# Minibinder design against an Epibacterium ulvae monooxygenase

The target was an antibiotic biosynthesis monooxygenase from Epibacterium ulvae, possibly a single domain of the protein.

Target sequence: MTSAPDIRIFLTGYIDIPETLYATVMAALPTHVALTRAERGCLTFEVSEDNAVSGRLRVFEIFKDQTAFDAHQLRTQQSQWYQITREIPRHFQTAVGHPPETR

Starting binder, 84 residues: NPYSAENLAEAFNNGNPAALADAYKVYEAQAEGDDAALDRLREIFLETFAQVQEASGIEDREERVERMRELIAEMLERFREVLQ

Folding the sequences together gives this model.
Amino acid sequence: MTSAPDIRIFLTGYIDIPETLYATVMAALPTHVALTRAERGCLTFEVSEDNAVSGRLRVFEIFKDQTAFDAHQLRTQQSQWYQITREIPRHFQTAVGHPPETR
Amino acid sequence: NPYSAENLAEAFNNGNPAALADAYKVYEAQAEGDDAALDRLREIFLETFAQVQEASGIEDREERVERMRELIAEMLERFREVLQ
Repeated sequence: MTSAPDIRIFLTGYIDIPETLYATVMAALPTHVALTRAERGCLTFEVSEDNAVSGRLRVFEIFKDQTAFDAHQLRTQQSQWYQITREIPRHFQTAVGHPPETR
Repeated sequence: NPYSAENLAEAFNNGNPAALADAYKVYEAQAEGDDAALDRLREIFLETFAQVQEASGIEDREERVERMRELIAEMLERFREVLQ
């Protein structure tokens, strides 16, 4: 019997934090990570500082399906994290069933 | 047990609130397939997280960590009650 298709949602990418916001963003990050990991259907949520690019946070996320990912996007838009980071451009890619290809 | 109330309170106080979420995910996994239990566990976790975060404003370190420990211990007991 064939297995069911992998419907997980993968997100990878980064944001570049302006120097003027760095301390504020980094203070808010641990709470954002904790609350995201507690969301239903969040399988992985990793944020780390880029080793080579100063001020860059790299993200790697896995959600069980599109419904979980959409709920995450909605909660994020209503969060303190979003209020702090809303003007910072996102360089994100998504894919279904596998990590996005690096550009 | 790395997810004792004592260890989680210290982790939270040291800037790692995600440790609390990691502990919650262990209990969440035990409720797989039970939507009512999953909803209840998440509700308890979010309530406790807000309380522990408020406790981070206590100036005295020993008082702060003890309060966090109490809140987390209560959360863990409530989790066990849900899973019975």

The site was a target helix carrying Pro30, Thr31, Ala34, Leu35, Arg37 and Ala38, together with the following loop, which holds Glu39 and Arg40. The binder faced it with its second and third helices. All structures and binding outcomes were computed rather than measured. Each candidate was made from the incumbent, the best design up to that point, and compared with it.

## 1. p.Lys25Tyr, p.Asp39Lys and p.Leu46Met

The binder's Lys25 had hydrogen-bonded to the target backbone at Arg37 and Cys42, its Asp39 had formed a salt bridge with target Arg40, and its Leu46 had grazed target Leu35. Modelling placed this candidate far below the incumbent.

No reliable pose emerged. Removing a backbone-binding amine and setting a positive charge beside target Arg40 could both have hurt, but their effects were not separated.

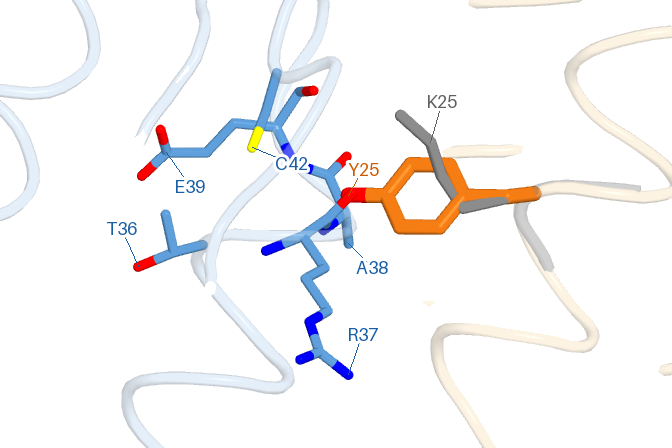
The p.Lys25Tyr variant is laid onto the earlier pose near target Arg37 and Cys42, with the old side chain gray, the new one orange and target residues blue. These views use one predicted model apiece and draw its polar contacts as dashes; the text goes by what most predictions agree on, which may be fewer bonds.

## 2. p.Gln53Arg

In the binder's third helix, Gln53 had hydrogen-bonded to target Thr31. The variant was predicted to leave the binder less able to bind.

Its placement was uncertain. Glutamine's neutral amide may have suited the threonine better than a longer, charged side chain did.

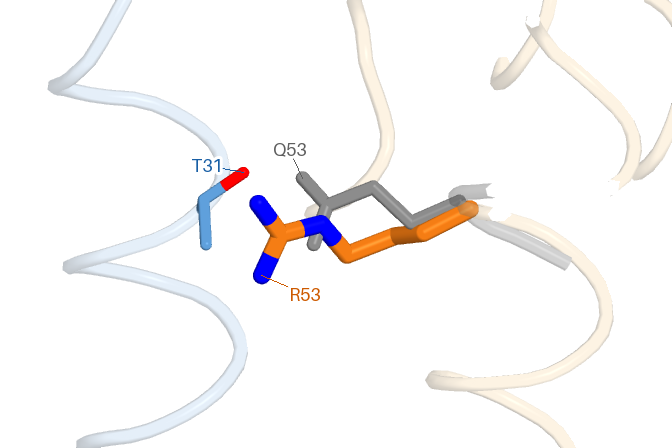
Binder p.Gln53Arg is shown with target Thr31.

## 3. p.Lys25Arg

Lys25, in the binder's second helix, had bonded to the target backbone at Arg37 and Cys42. With arginine in place, the binder was predicted to outperform the incumbent by a wide margin, and the mutation was carried forward.

Arg25 kept both bonds, added others to the backbone of target Glu39 and Arg40, and packed against target Ala38. Binder Pro17 also reached target Ala34, while binder Asp35 lost a backbone hydrogen bond to target Arg40. A guanidinium group can donate to several carbonyls at once, which probably suited the turn where the target helix ends.

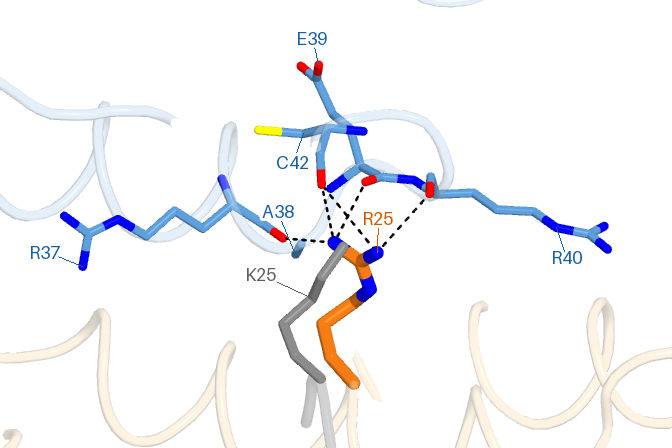
Binder p.Lys25Arg is shown with target Arg37, Ala38, Glu39, Arg40 and Cys42.

## 4. p.Tyr24Asp, p.Glu28Pro and p.Phe45Ile

The binder's Tyr24 and Phe45 had both rested on target Ala38, and its Glu28 had brushed target Arg40. The prediction put the candidate far below the incumbent.

The model could not place it with confidence. Two rings had been taken from around target Ala38 and a proline put into a helix, any of which might have been responsible.

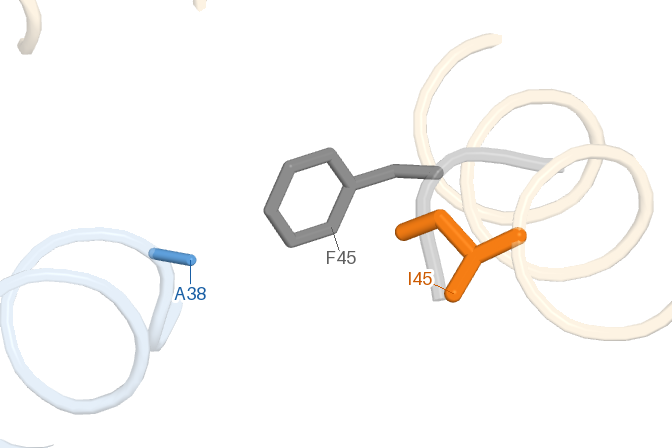
Binder p.Phe45Ile is overlaid on the earlier pose beside target Ala38.

## 5. p.Arg25Lys, p.Ala36Glu and p.Ala50Pro

Binder Arg25 had held the target backbone around the end of the helix, whereas binder Ala36 and Ala50 had made no lasting contact. This variant was expected to be much less able to bind.

No dependable pose was found. Returning to lysine undid the earlier gain, and proline may also have distorted the binder's third helix.

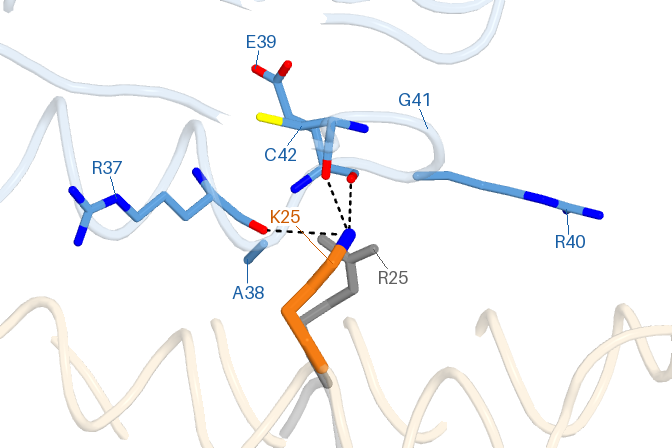
Binder p.Arg25Lys is shown with the target stretch from Arg37 to Cys42.

## 6. p.Ala18Asp and p.Glu28Arg

Binder Ala18 had packed against target Ala34, and binder Glu28 had only skimmed target Arg40. With both mutations in place, the binder was predicted to underperform the incumbent badly.

The pose was too uncertain for contacts to explain the result, and neither mutation could be singled out.

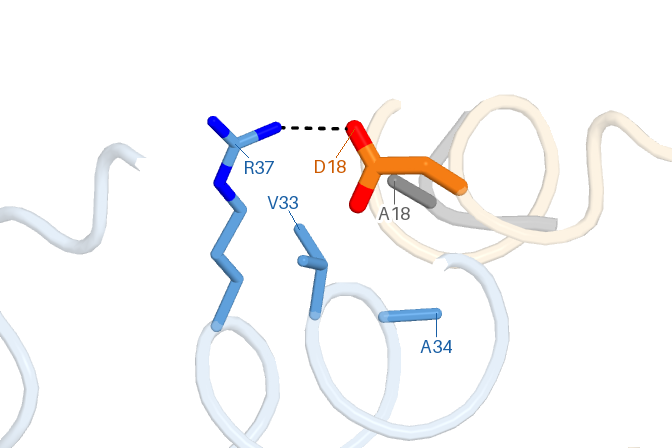
Binder p.Ala18Asp is shown with target Val33, Ala34 and Arg37.

## 7. p.Ala18Asp, p.Leu38Val and p.Arg42Tyr

Binder Ala18 had sat on target Ala34 and binder Leu38 had just reached target Arg40, while binder Arg42 no longer had a steady partner. Modelling placed the candidate above the incumbent, and all three mutations were kept.

Asp18 still packed on target Ala34 and added a salt bridge to target Arg37. Val38 lay against target Arg40, and Tyr42 covered target Ala38 and Glu39. Binder Arg25 gave up its packing on target Ala38 and its bonds to the Glu39 and Arg40 backbone. The new charge pair and packing plausibly outweighed those losses, though no single mutation could take the credit.

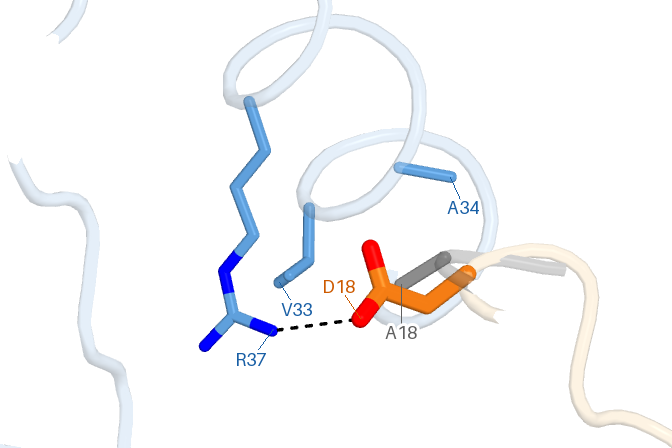
Binder p.Ala18Asp is drawn beside target Val33, Ala34 and Arg37.

## 8. p.Tyr42Lys

Tyr42, in the binder's third helix, had covered target Ala38 and Glu39. The lysine variant was predicted to be far less able to bind.

It had no trustworthy pose. Earlier incumbents had managed with arginine here, so positive charge alone was an unlikely cause. More probably, the interface had come to rely on the ring's broad packing surface.

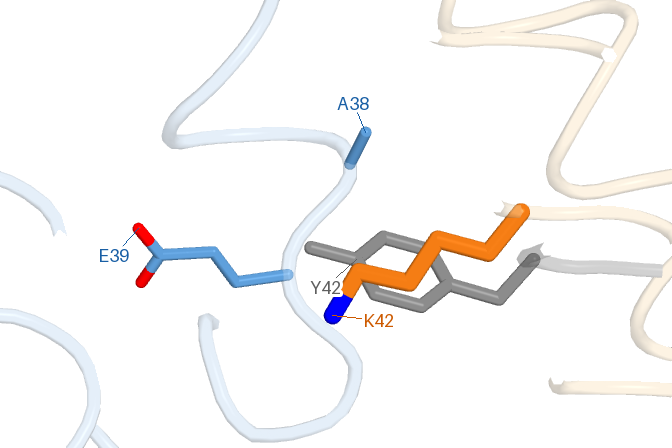
Binder p.Tyr42Lys is shown with target Ala38 and Glu39.

## 9. p.Pro17Ile and p.Tyr24Phe

Binder Pro17 had packed against target Pro30 and Ala34, and binder Tyr24 against target Ala38. With these mutations, the binder fell far short of the incumbent in the prediction.

Ile17 touched target Pro30 and Thr31, while Phe24 stayed on target Ala38. Binder residues 17, 18 and 21 all lost target Ala34, and the Asp18 salt bridge to target Arg37 broke. Binder Tyr42 gained hydrogen bonds to target Arg75 and the Leu35 backbone, and binder Asp35 packed on target Arg40. These gains apparently did not make up for the loosened second helix.

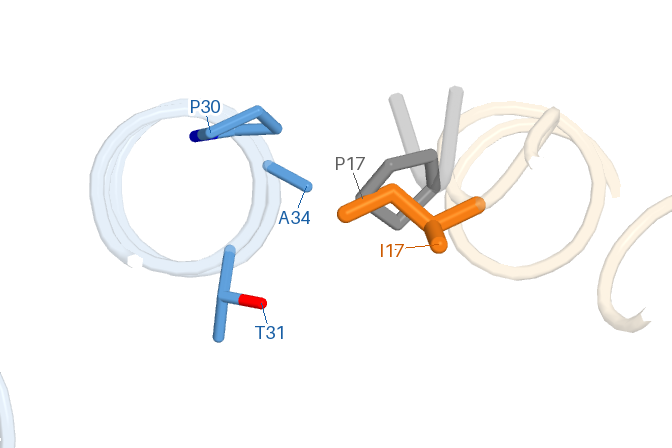
Binder p.Pro17Ile is shown with target Pro30, Thr31 and Ala34.

## 10. p.Pro17Lys, p.Tyr24Phe and p.Asp39Asn

The binder's Pro17 had lain on target Pro30 and Ala34, its Tyr24 on target Ala38, and its Asp39 had paired with target Arg40. The computed result placed this candidate below the incumbent.

Lys17 packed on target Pro30 and Thr31 and hydrogen-bonded to the latter, and Phe24 kept its contact. Neutral Asn39 scarcely met target Arg40, and binder residues 17 and 18 both left target Ala34. The lost packing and charge pair probably cost more than the new bond returned.

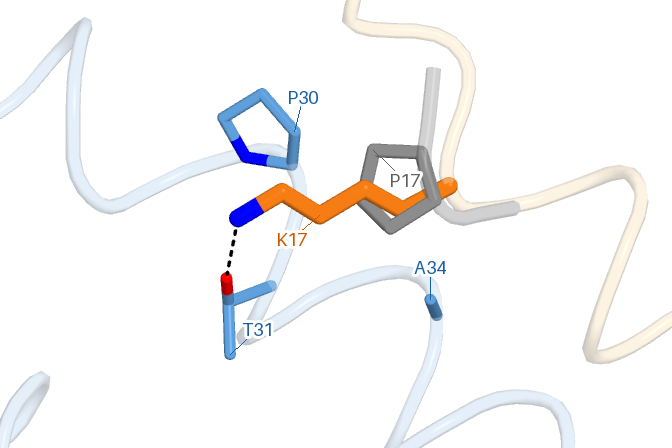
Binder p.Pro17Lys is shown with target Pro30, Thr31 and Ala34.

## 11. p.Pro17Val, p.Tyr24Ser and p.Asp39Glu

Binder Pro17 had contacted target Pro30 and Ala34, binder Tyr24 had covered target Ala38, and binder Asp39 had bridged to target Arg40. The variant was expected to leave the binder much less able to bind.

Glu39 preserved the salt bridge, but Val17 held only target Pro30, Ser24 hardly reached target Ala38, and binder Asp18 slipped off target Ala34. New contacts from binder Arg25 to target Arg37 and from binder Tyr42 to the target Leu35 backbone evidently did not compensate. Thinner cover over both target alanines was the likely cause.

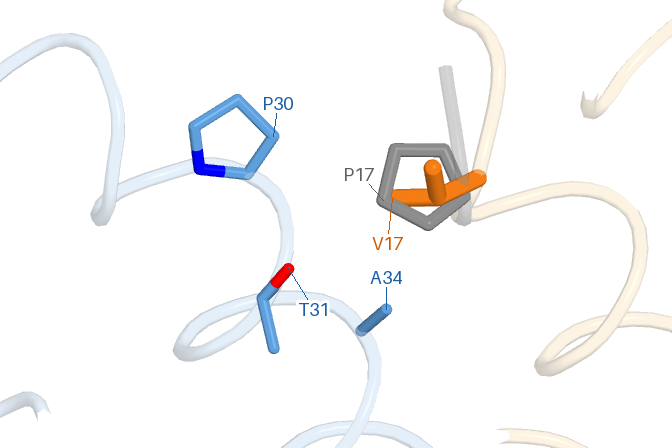
Binder p.Pro17Val is shown with target Pro30, Thr31 and Ala34.

## 12. p.Val38Glu

Binder Val38 had packed against target Arg40. With glutamate in place, the binder was predicted to roughly match the incumbent, so valine was retained.

Glu38 only grazed the arginine and formed no salt bridge. The position seemed to contribute little, and an opposite charge nearby was not in itself an advantage.

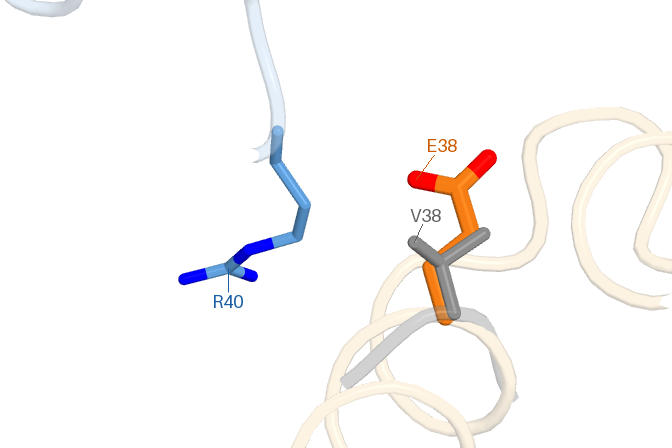
Binder p.Val38Glu is shown with target Arg40.

## 13. p.Asp22Glu and p.Glu28Arg

Binder Asp22 by now had no persistent target contact, and binder Glu28 had brushed target Arg40. Modelling ranked the pair above the incumbent, and both were carried forward.

Glu22 also lacked a steady partner, but Arg28 hydrogen-bonded to the backbone of target Ala38. Binder Arg25 traded its backbone bond to target Arg37 for packing on that residue. A donor at the end of the target helix was a plausible benefit, although the mutations were not separated. Both p.Glu28Arg and p.Ala18Asp had fared poorly together in candidate 6, which suggested that their value depended on the surrounding residues.

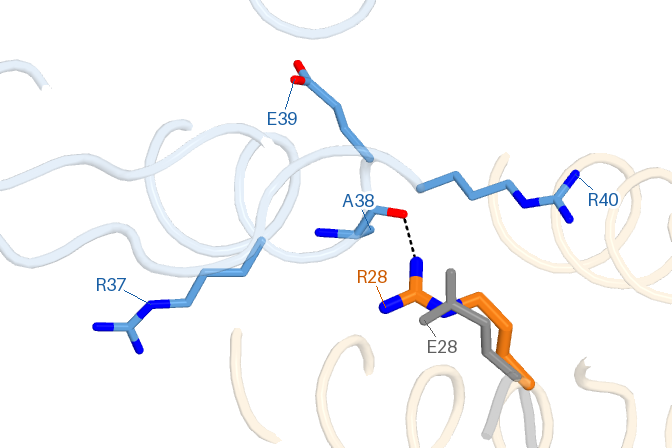
Binder p.Glu28Arg is shown with target Arg37, Ala38, Glu39 and Arg40.

## 14. p.Tyr24Ala, p.Arg25Lys and p.Asp35Glu

The binder's Tyr24 had packed on target Ala38 and its Arg25 on target Arg37, while its Asp35 had paired with target Arg40. This variant was predicted to be less able to bind.

Ala24 made no steady contact. Lys25 bonded to the target Arg37 backbone and touched target Ala38, and Glu35 kept the salt bridge. Binder Tyr42 shifted from target Ala38 toward Glu39 and Arg40. Losing two rings from that alanine may have been the main cost, though the lysine could have contributed.

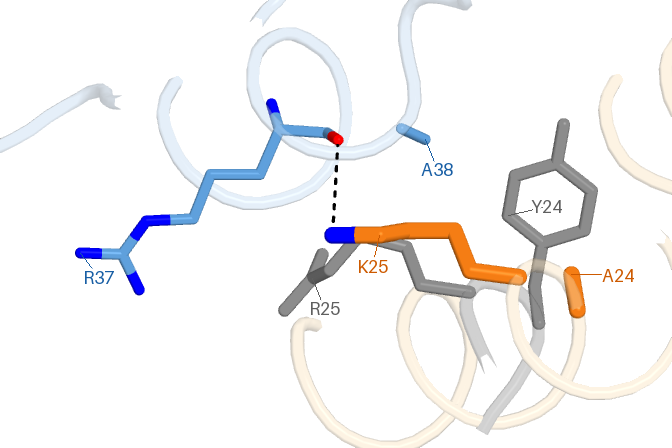
Binder p.Arg25Lys and p.Tyr24Ala are shown with target Arg37 and Ala38.

## 15. p.Arg25Asn and p.Arg28Phe

Binder Arg25 had lain against target Arg37, and binder Arg28 had bonded to the target Ala38 backbone. With both replaced, the binder was expected to underperform the incumbent by a large margin.

Asn25 only skimmed target Arg37 and Ala38, Phe28 scarcely reached target Arg40, and binder Asp18 lost its packing on target Ala34. Asparagine was probably too short, and phenylalanine's side chain cannot donate a hydrogen bond.

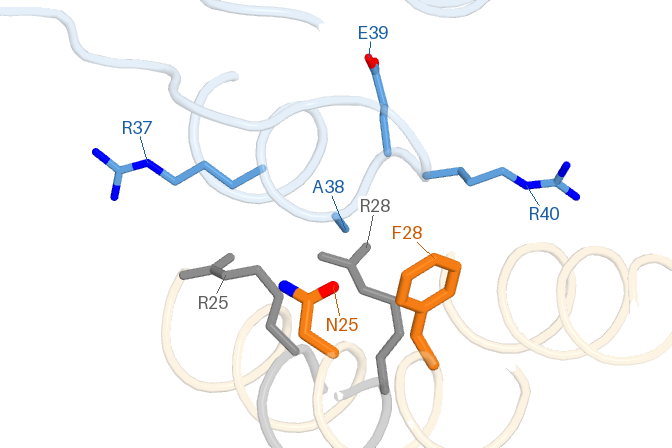
Binder p.Arg28Phe and p.Arg25Asn are shown with target Arg37, Ala38, Glu39 and Arg40.

## 16. p.Pro17Phe and p.Ala21Leu

Binder Pro17 had packed on target Pro30 and Ala34, and binder Ala21 on the same alanine. Modelling placed this candidate far below the incumbent.

Phe17 met target Pro30 and Thr31, Leu21 moved to target Arg37 and Ala38, and binder Asp18 also left target Ala34. Binder Tyr24 gained a bond to the target Ala38 backbone, binder Arg25 swapped packing on target Arg37 for a backbone bond, and binder Tyr42 touched target Glu39. The bulkier side chains likely kept the two helices from sitting closely together.

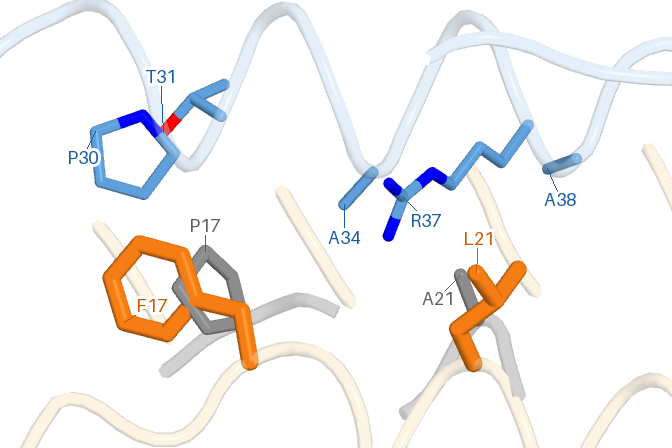
Binder p.Pro17Phe and p.Ala21Leu are shown with target Pro30, Thr31, Ala34, Arg37 and Ala38.

## The resulting design

Candidate 13 was the best overall, with a confidently modelled interface and a predicted standing far above the start. It carried p.Ala18Asp, p.Asp22Glu, p.Lys25Arg, p.Glu28Arg, p.Leu38Val and p.Arg42Tyr.

Final sequence: NPYSAENLAEAFNNGNPDALAEAYRVYRAQAEGDDAAVDRLYEIFLETFAQVQEASGIEDREERVERMRELIAEMLERFREVLQ

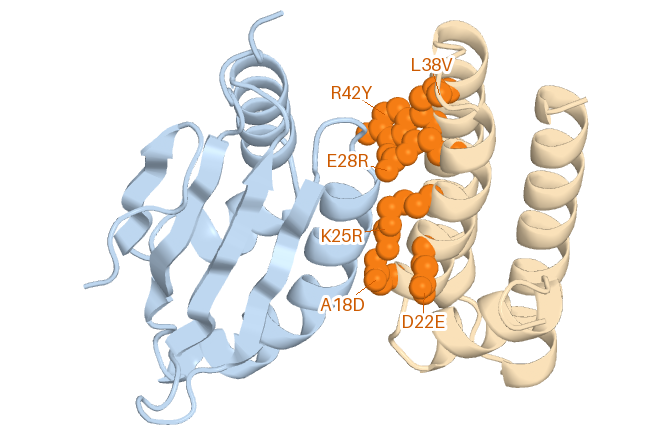
The final complex is shown with the target pale blue, the binder pale orange and side chains that differ from the start as orange spheres.

## What the target wants from a binder

The predictions favored compact binder residues over target Ala34: Pro17, Ala21 and Asp18, which also paired with target Arg37. They favored aromatic cover from binder Tyr24, Tyr42 and Phe45 around target Ala38, with binder Phe49 lying across target Thr31, Ala34 and Leu35.

Near the end of the target helix, the preference was for long donors, Arg25 and Arg28 of the binder. Binder Gln53 supplied a neutral partner for target Thr31, and binder Asp35 an acid for target Arg40. Binder position 38 tolerated valine or glutamate.

Among single mutations, the predictions supported arginine over lysine at binder position 25, and argued against lysine at 42 and arginine at 53. Combined mutations gave less certain grounds for avoiding replacement of binder Pro17 or Tyr24, extra bulk at 21, loss of the acid at 39, and new prolines within the binder's helices.